Fitting a Minibinder to an Arginine-Rich Surface

An arginine-rich surface poses a two-part chemical problem. Each arginine ends in a positive charge that needs water or a polar partner, yet its hydrocarbon stem and flat guanidinium face also offer surfaces for packing. The site considered here, on a PBS lyase HEAT-like repeat protein from Methanomicrobiales, mixes such side chains with prolines and exposed backbone. The structures and binding outcomes that follow are all computed, and none has been measured.

The target sequence is: MSLEWQGQEYSVLPRGGVYDLISAAQSGADSETRQRAVAALGKSGDPRAVRPVADLLYDADPEIRLASAIALGLLRSGRPVDDLVARLRDRTEHAAIREQAAVALTAIRSTGAVCGLREFAADGNEDDALRTRTENLLKGIGAKEMSSGP

The starting binder, 70 residues long, is: MTRAEHLAQGKAILIDFLEWYLERVPPDSPEGRELRAYIRKAKSLSLETASRIIRSMKGIDEAKRLLDAA

Folding the sequences together gives this model.
């Protein structure tokens, strides 16, 4: 998926709009409202969302952590790669969130993201199913390989 | 969140915004060197100044002008 920040010319979500969504993601009245705000931030492609969404990878609410991993994959910034790898390697984390962190790393596809996925898949002490999933994601990267580079 | 946390978030957003642009230019380009200089400038600013810039600017060109003036 190649979602770019819509502000290459003019953003449909102007600067004030992104900060309203950030506030809703951080402080919304209930989990569903917060999840919707996080999803909208990811879909916006606005790089100002990257740091706030990355911080929500550590939210107390697992639905927010899941939504945040998805949104970071849509934003495609290399900045939160270490955070996503930490989620993937956290054995106390829900399996779905760990898997989504791997999916997000695949979407980001930076050198650090690919290295993190490879190190995880090669680690024999990690969960076999998640390692296999990660290997399959890496195969997808290899097929589309960085031949088109940035 | 406290006022201090809000301001610190603003500075962090400014830095990551500039880093996002840096990721998208050739490493050895004049654009890359310019962005690295702006990132150093942004890191040196007070939390209040950095947060004001990111929250008031309309895009990268205005961010650069505000950073030059700060």
């Amino acid at each position: 998926m190649s979602l770019e920040w819509q502000g290459q010319e003019y953003s449909v979500l102007p600067r004030g709009g992104v900060y309203d969504l950030i506030s809703a993601a951080q402080s919304g009245a209930d989990s569903e409202t917060r999840q919707r705000a996080v999803a909208a931030l990811g879909k916006s492609g606005d790089p100002r969302a990257v740091r706030p969404v990355a911080d929500l990878l550590y939210d107390a609410d697992p639905e927010i952590r899941l939504a945040s991993a998805i949104a970071l994959g849509l934003l495609r910034s290399g900045r939160p790669v270490d955070d996503l790898v930490a989620r993937l390697r956290d054995r106390t984390e829900h399996a779905a969130i760990r898997e989504q962190a791997a999916v997000a790393l695949t979407a980001i596809r930076s050198t650090g993201a690919v290295c993190g996925l490879r190190e995880f898949a090669a680690d024999g002490n990690e969960d076999d199913a998640l390692r296999t999933r990660t290997e399959n994601l890496l195969k997808g990267i290899g097929a589309k390989e960085m031949s088109s580079g940035p | 969140m406290t006022r201090a946390e809000h301001l610190a978030q603003g500075k962090a957003i400014l830095i990551d915004f500039l880093e996002w642009y840096l990721e998208r230019v050739p490493p050895d380009s004049p654009e890359g060197r310019e962005l690295r200089a702006y990132i150093r400038k942004a890191k040196s600013l007070s939390l209040e100044t950095a947060s004001r810039i990111i929250r008031s600017m309309k895009g990268i060109d205005e961010a650069k002008r505000l950073l030059d003036a700060a």

The target presents Y19, I22, Q26, P47, R48, V50, R51, P52 and L75 from helices, and G45 and the R76 to R79 stretch from loops. The binder meets it mainly with helix 1, while I54 and R55 of helix 3 reach target Y19. Each variant is made from the running best and compared with it. Residues being changed always belong to the binder.

The first variant is I13->F, at a helix 1 position that packs against target R48 and P52. The change is predicted to diminish binding greatly, and no reliable complex emerges. A rigid ring probably needs more room than the compact isoleucine occupies between these residues.

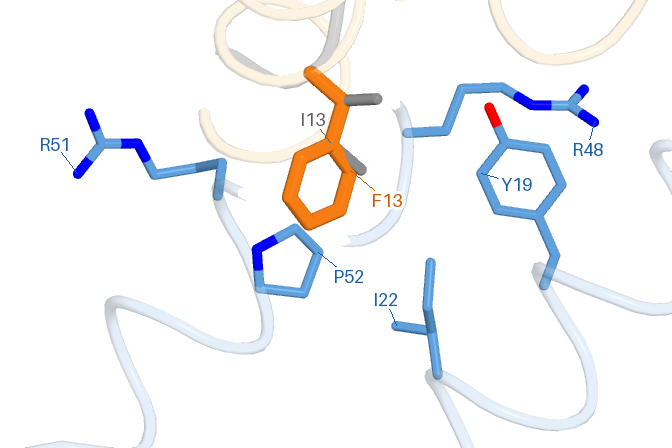
I13->F is overlaid on the earlier pose near target R48 and P52, with the old side chain gray, the new one orange and target residues blue. Throughout, dashed lines are the polar contacts of just the one model drawn; only those that persist from model to model count as bonds in the text.

S56->D puts a negative charge in helix 3, where serine has no persistent contact with the target. This variant comes out far behind in the prediction and lacks a dependable binding pose. The contacts do not explain why, although aspartate is generally a poor helix former and might disturb the binder itself.

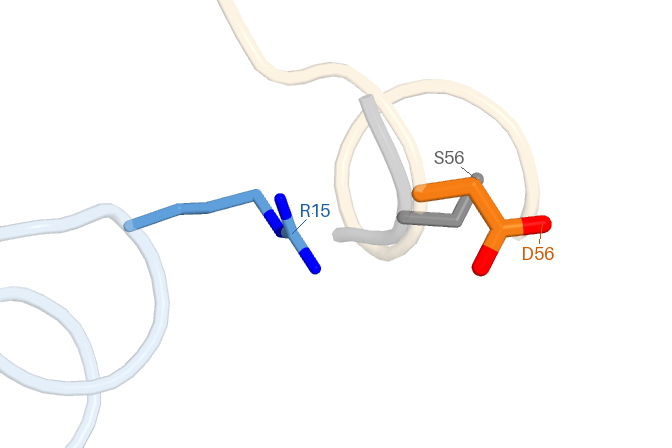
S56->D is placed on the earlier pose, with target R15 drawn.

F17->L and E19->F arrive together in helix 1. F17 rests on target P47 and R48, while E19 packs against target R79 and forms a salt bridge with it. The calculation strongly favors the pair, which becomes the running best. L17 keeps both packing partners, and F19 lies against R79 without the salt bridge. The pose shifts, and binder W20 gains contact with target S77. An aromatic ring can suit arginine through stacking and cation-pi attraction, but neither change can be credited alone.

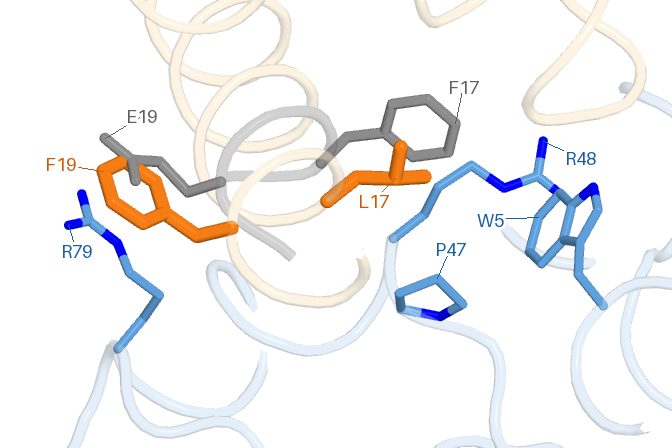
F17->L and E19->F are shown with target W5, P47, R48 and R79.

F19->S replaces the ring lying on target R79 with a small polar group. Predicted binding falls sharply, and the model cannot place the binder with confidence. Serine is probably too short to cover the arginine as phenylalanine and glutamate both do.

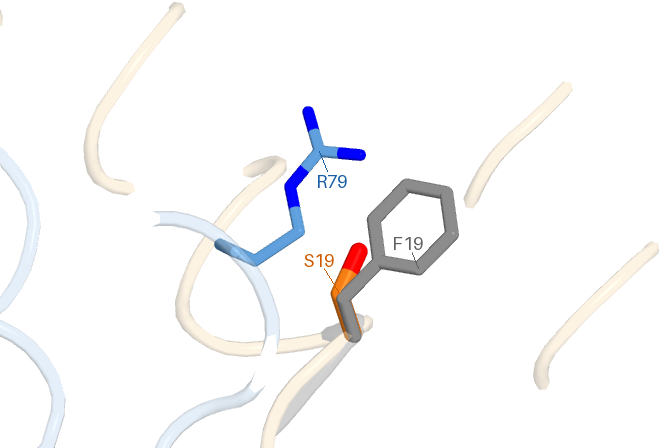
F19->S is overlaid on the earlier pose beside target R79.

The next variant combines R24->Q and S56->M. R24, in helix 1, hydrogen-bonds to the target backbone at R76, and S56 has no regular partner. The combination is heavily disfavored by the calculation and yields no trustworthy pose. Glutamine may fall short of the backbone that arginine reaches, but position 56 has already proved sensitive, so either change could be responsible.

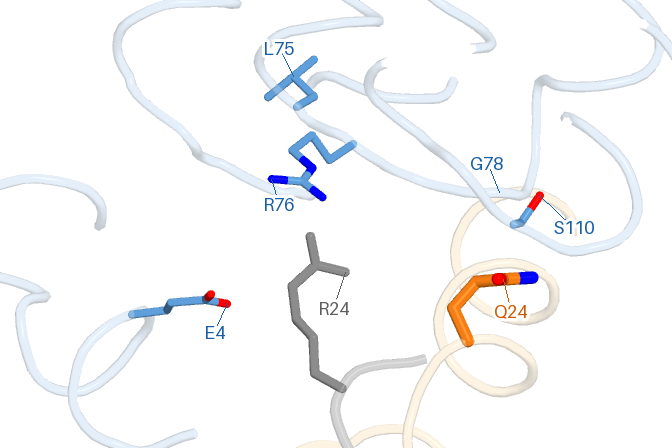
R24->Q is placed on the earlier pose near target L75, R76 and G78.

L17->W and W20->H alter neighbors on one face of helix 1. Both original residues pack on target P47. L17 also touches target R48, and W20 touches target S77 and hydrogen-bonds to the backbone of target L75. The variant comes out far behind in the prediction, with its placement uncertain. Tryptophan might crowd position 17, or histidine might leave position 20 underfilled, and the two effects cannot be separated.

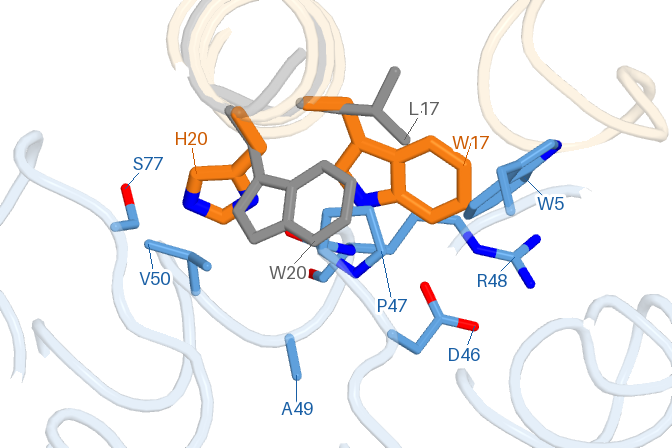
L17->W and W20->H are overlaid on the earlier pose near target P47, R48 and S77.

Y21->H changes a helix 1 residue that, in the running best, leans on target W5 outside the main site. It is predicted to boost binding and is carried forward. H21 has no steady target contact, and the pose shifts again. Releasing W5 may let the binder settle better elsewhere, though the contacts alone do not account for the gain.

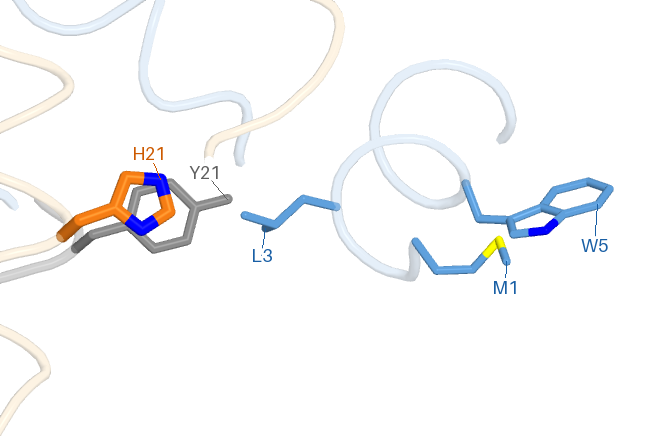
Y21->H is shown with target M1, L3 and W5.

D16->F replaces a helix 1 aspartate that packs against target R51 and R79 and forms salt bridges with both. The calculation disfavors it by a wide margin and finds no convincing complex. A carboxylate between two positive charges can compensate both, whereas a ring probably crowds them and leaves them unpaired. What suits R79 from position 19 need not suit it from position 16.

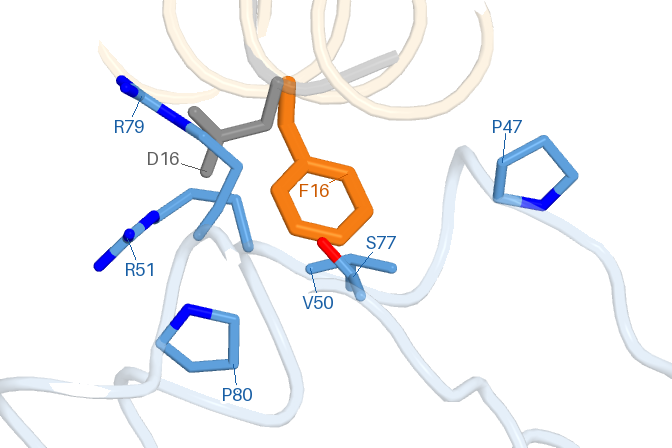
D16->F is placed on the earlier pose near target R51 and R79.

Q9->Y enlarges a helix 1 residue that now only grazes target I22, Q26 and P52. Binding is predicted to diminish greatly, with no well-defined pose. Light contact need not mean spare room, and the stiff tyrosine ring may collide where flexible glutamine can bend away.

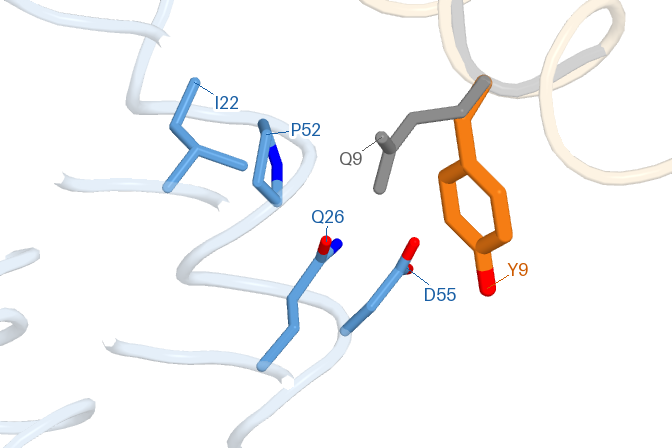
Q9->Y is overlaid on the earlier pose near target I22, Q26 and P52.

I54->E changes the helix 3 residue that packs on target R48 and hydrogen-bonds through its backbone to target Y19. The variant falls far behind in the prediction, and its pose is unreliable. Although glutamate could in principle pair with arginine, this position seems to depend on the nonpolar shape of isoleucine.

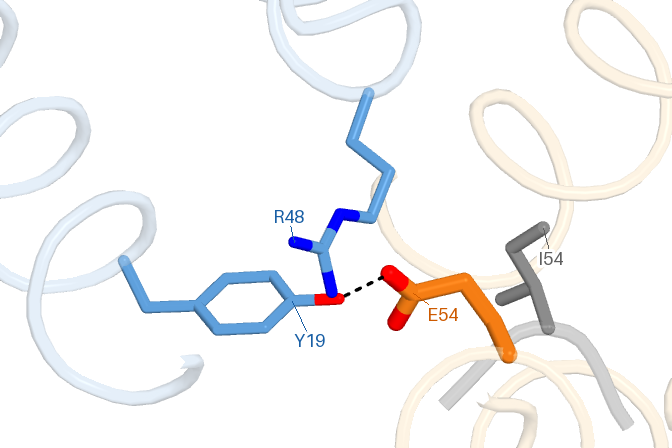
I54->E is shown with target Y19 and R48.

F19->D offers target R79 a carboxylate in place of the ring packed against it. The change is strongly disfavored by the calculation, which gives no dependable complex. The starting glutamate did form a salt bridge here, so negative charge is unlikely to be the whole problem. Aspartate, like serine, probably lacks the length to lie along the arginine.

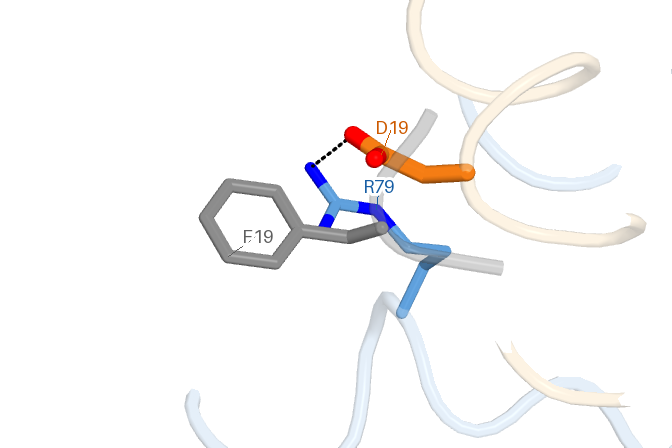
F19->D is shown beside target R79.

E23->Q turns an acid into an amide at the helix 1 position that hydrogen-bonds to the backbone of target G78. Despite the similar shape, it is predicted to diminish binding greatly, and no secure pose results. A charged carboxylate is a stronger acceptor for a backbone NH, and nearby target R76 and R79 may add to the preference for an acid.

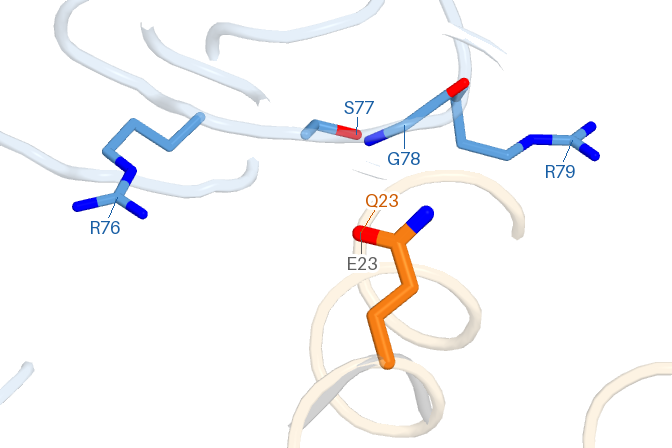
E23->Q is overlaid on the earlier pose beside the target loop from R76 to R79.

K58->N lies in the loop after helix 3, where lysine makes no lasting target contact. The variant comes out behind in the prediction, though less severely than the earlier setbacks. N58 packs on target E9 and hydrogen-bonds to target R48, but binder W20 loses its hydrogen bond to the backbone of target L75. The new contacts may be gained at the expense of a better fit across the site.

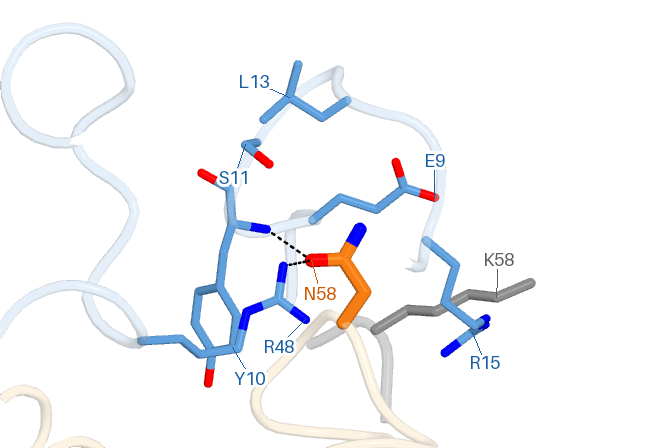
K58->N is shown near target E9 and R48, with the old binder laid onto the new pose.

D16->P and G59->D are made together. D16 bridges target R51 and R79, and G59 is a loop residue without a consistent partner. The calculation heavily disfavors the pair and cannot settle on a pose. Proline removes the charge and tends to break a helix, which could be explanation enough, but replacing a flexible loop glycine may also contribute.

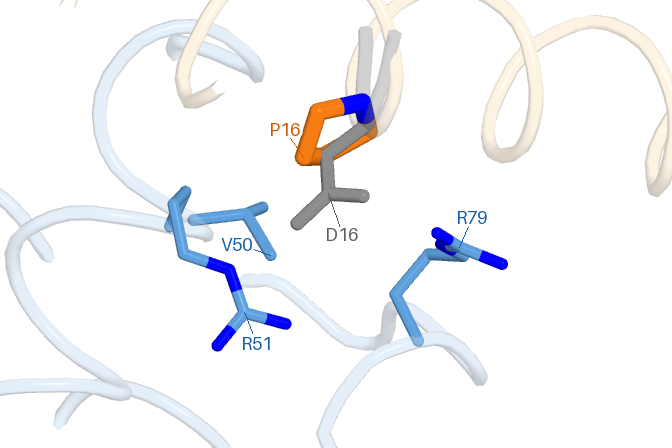
D16->P is placed on the earlier pose near target V50, R51 and R79.

I15->F and M57->E change two marginal contacts: I15 in helix 1 brushes target R79, and M57 in the loop brushes target R48. Predicted binding drops steeply, and the binder has no reliable placement. Such light contacts explain little. Added bulk at 15 or added charge at 57 might upset the interface or the binder's own packing.

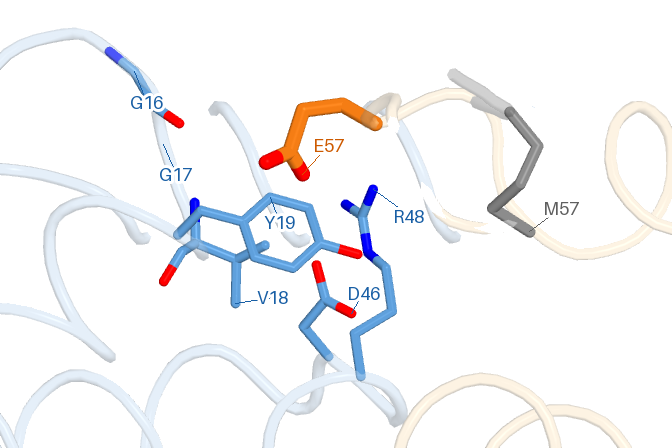
M57->E is overlaid on the earlier pose near target Y19, D46 and R48.

L17->Y returns an aromatic ring to the position that packs on target P47 and R48. The variant comes out ahead in the prediction and becomes the running best. Y17 retains both partners, and binder M57 now packs against R48 too. Tyrosine's flat face plausibly suits both proline and arginine. The starting phenylalanine sat in a different background, so the value of the hydroxyl itself is unknown.

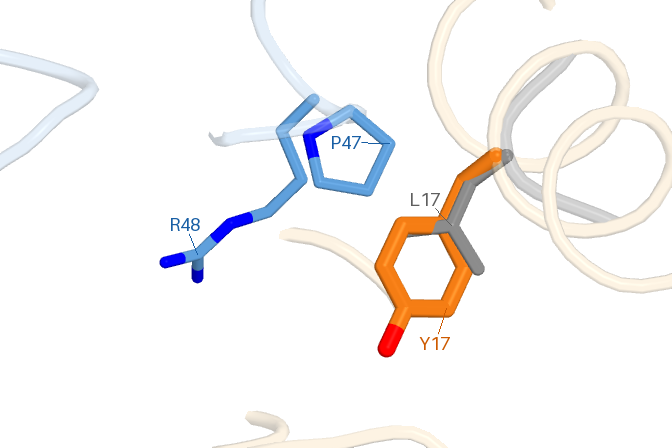
L17->Y is shown with target P47 and R48.

E23->A trims away the side chain that hydrogen-bonds to the target backbone at G78. It is predicted to diminish binding greatly and leaves the pose uncertain. Since glutamine also fares badly here, the carboxylate itself appears to matter.

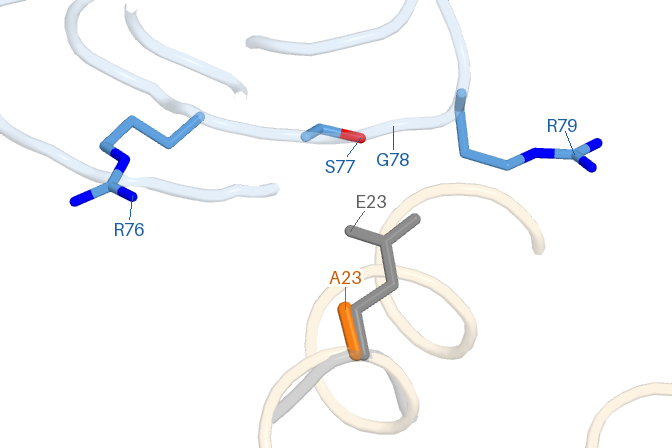
E23->A is placed on the earlier pose beside target R76, S77, G78 and R79.

I54->M swaps one nonpolar residue for another at the position touching target R48 and Y19. The calculation strongly disfavors it, so it is not kept. M54 preserves the backbone hydrogen bond but packs on Y19 instead of R48, and binder R55 loses its own contact with Y19. Taken with the glutamate variant, this suggests that the branched shape of isoleucine matters beyond its hydrophobicity.

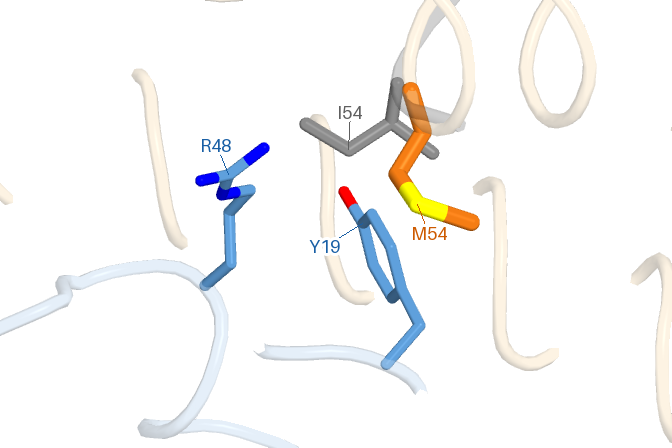
I54->M is shown with target Y19 and R48.

The best design overall is the L17->Y variant, which differs from the start by F17->Y, E19->F and Y21->H. It comes out far ahead of the start in the prediction and has a confidently modelled interface.

Its sequence is: MTRAEHLAQGKAILIDYLFWHLERVPPDSPEGRELRAYIRKAKSLSLETASRIIRSMKGIDEAKRLLDAA

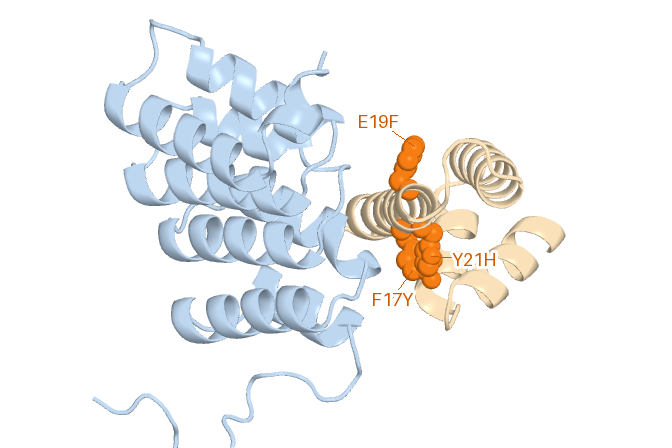
The final complex has the target in pale blue, the binder in pale orange and the side chains that differ from the start as orange spheres.

The predictions favor a binder that treats the target's arginines individually. Target R51 and R79 want an acid between them, supplied by D16, and R79 also suits a long packing partner such as F19. Target R48 wants nonpolar and aromatic neighbors: compact I13, which also meets P52, branched I54, loop residue M57, and Y17, which shares P47 with W20. The target backbone at L75, R76 and G78 takes hydrogen bonds from W20, R24 and E23, with the clearest case for keeping the charged E23. Binder A12 on target R51, and I54 and R55 on target Y19, complete the interface, while position 21 does better as histidine than as tyrosine.

The predictions argue against rings at binder positions 9, 13 and 16, short side chains at 19, neutral replacements at 23, unbranched ones at 54, aspartate at 56 and asparagine at 58. They favor a close match of shape and charge at these established contacts over simply adding new ones.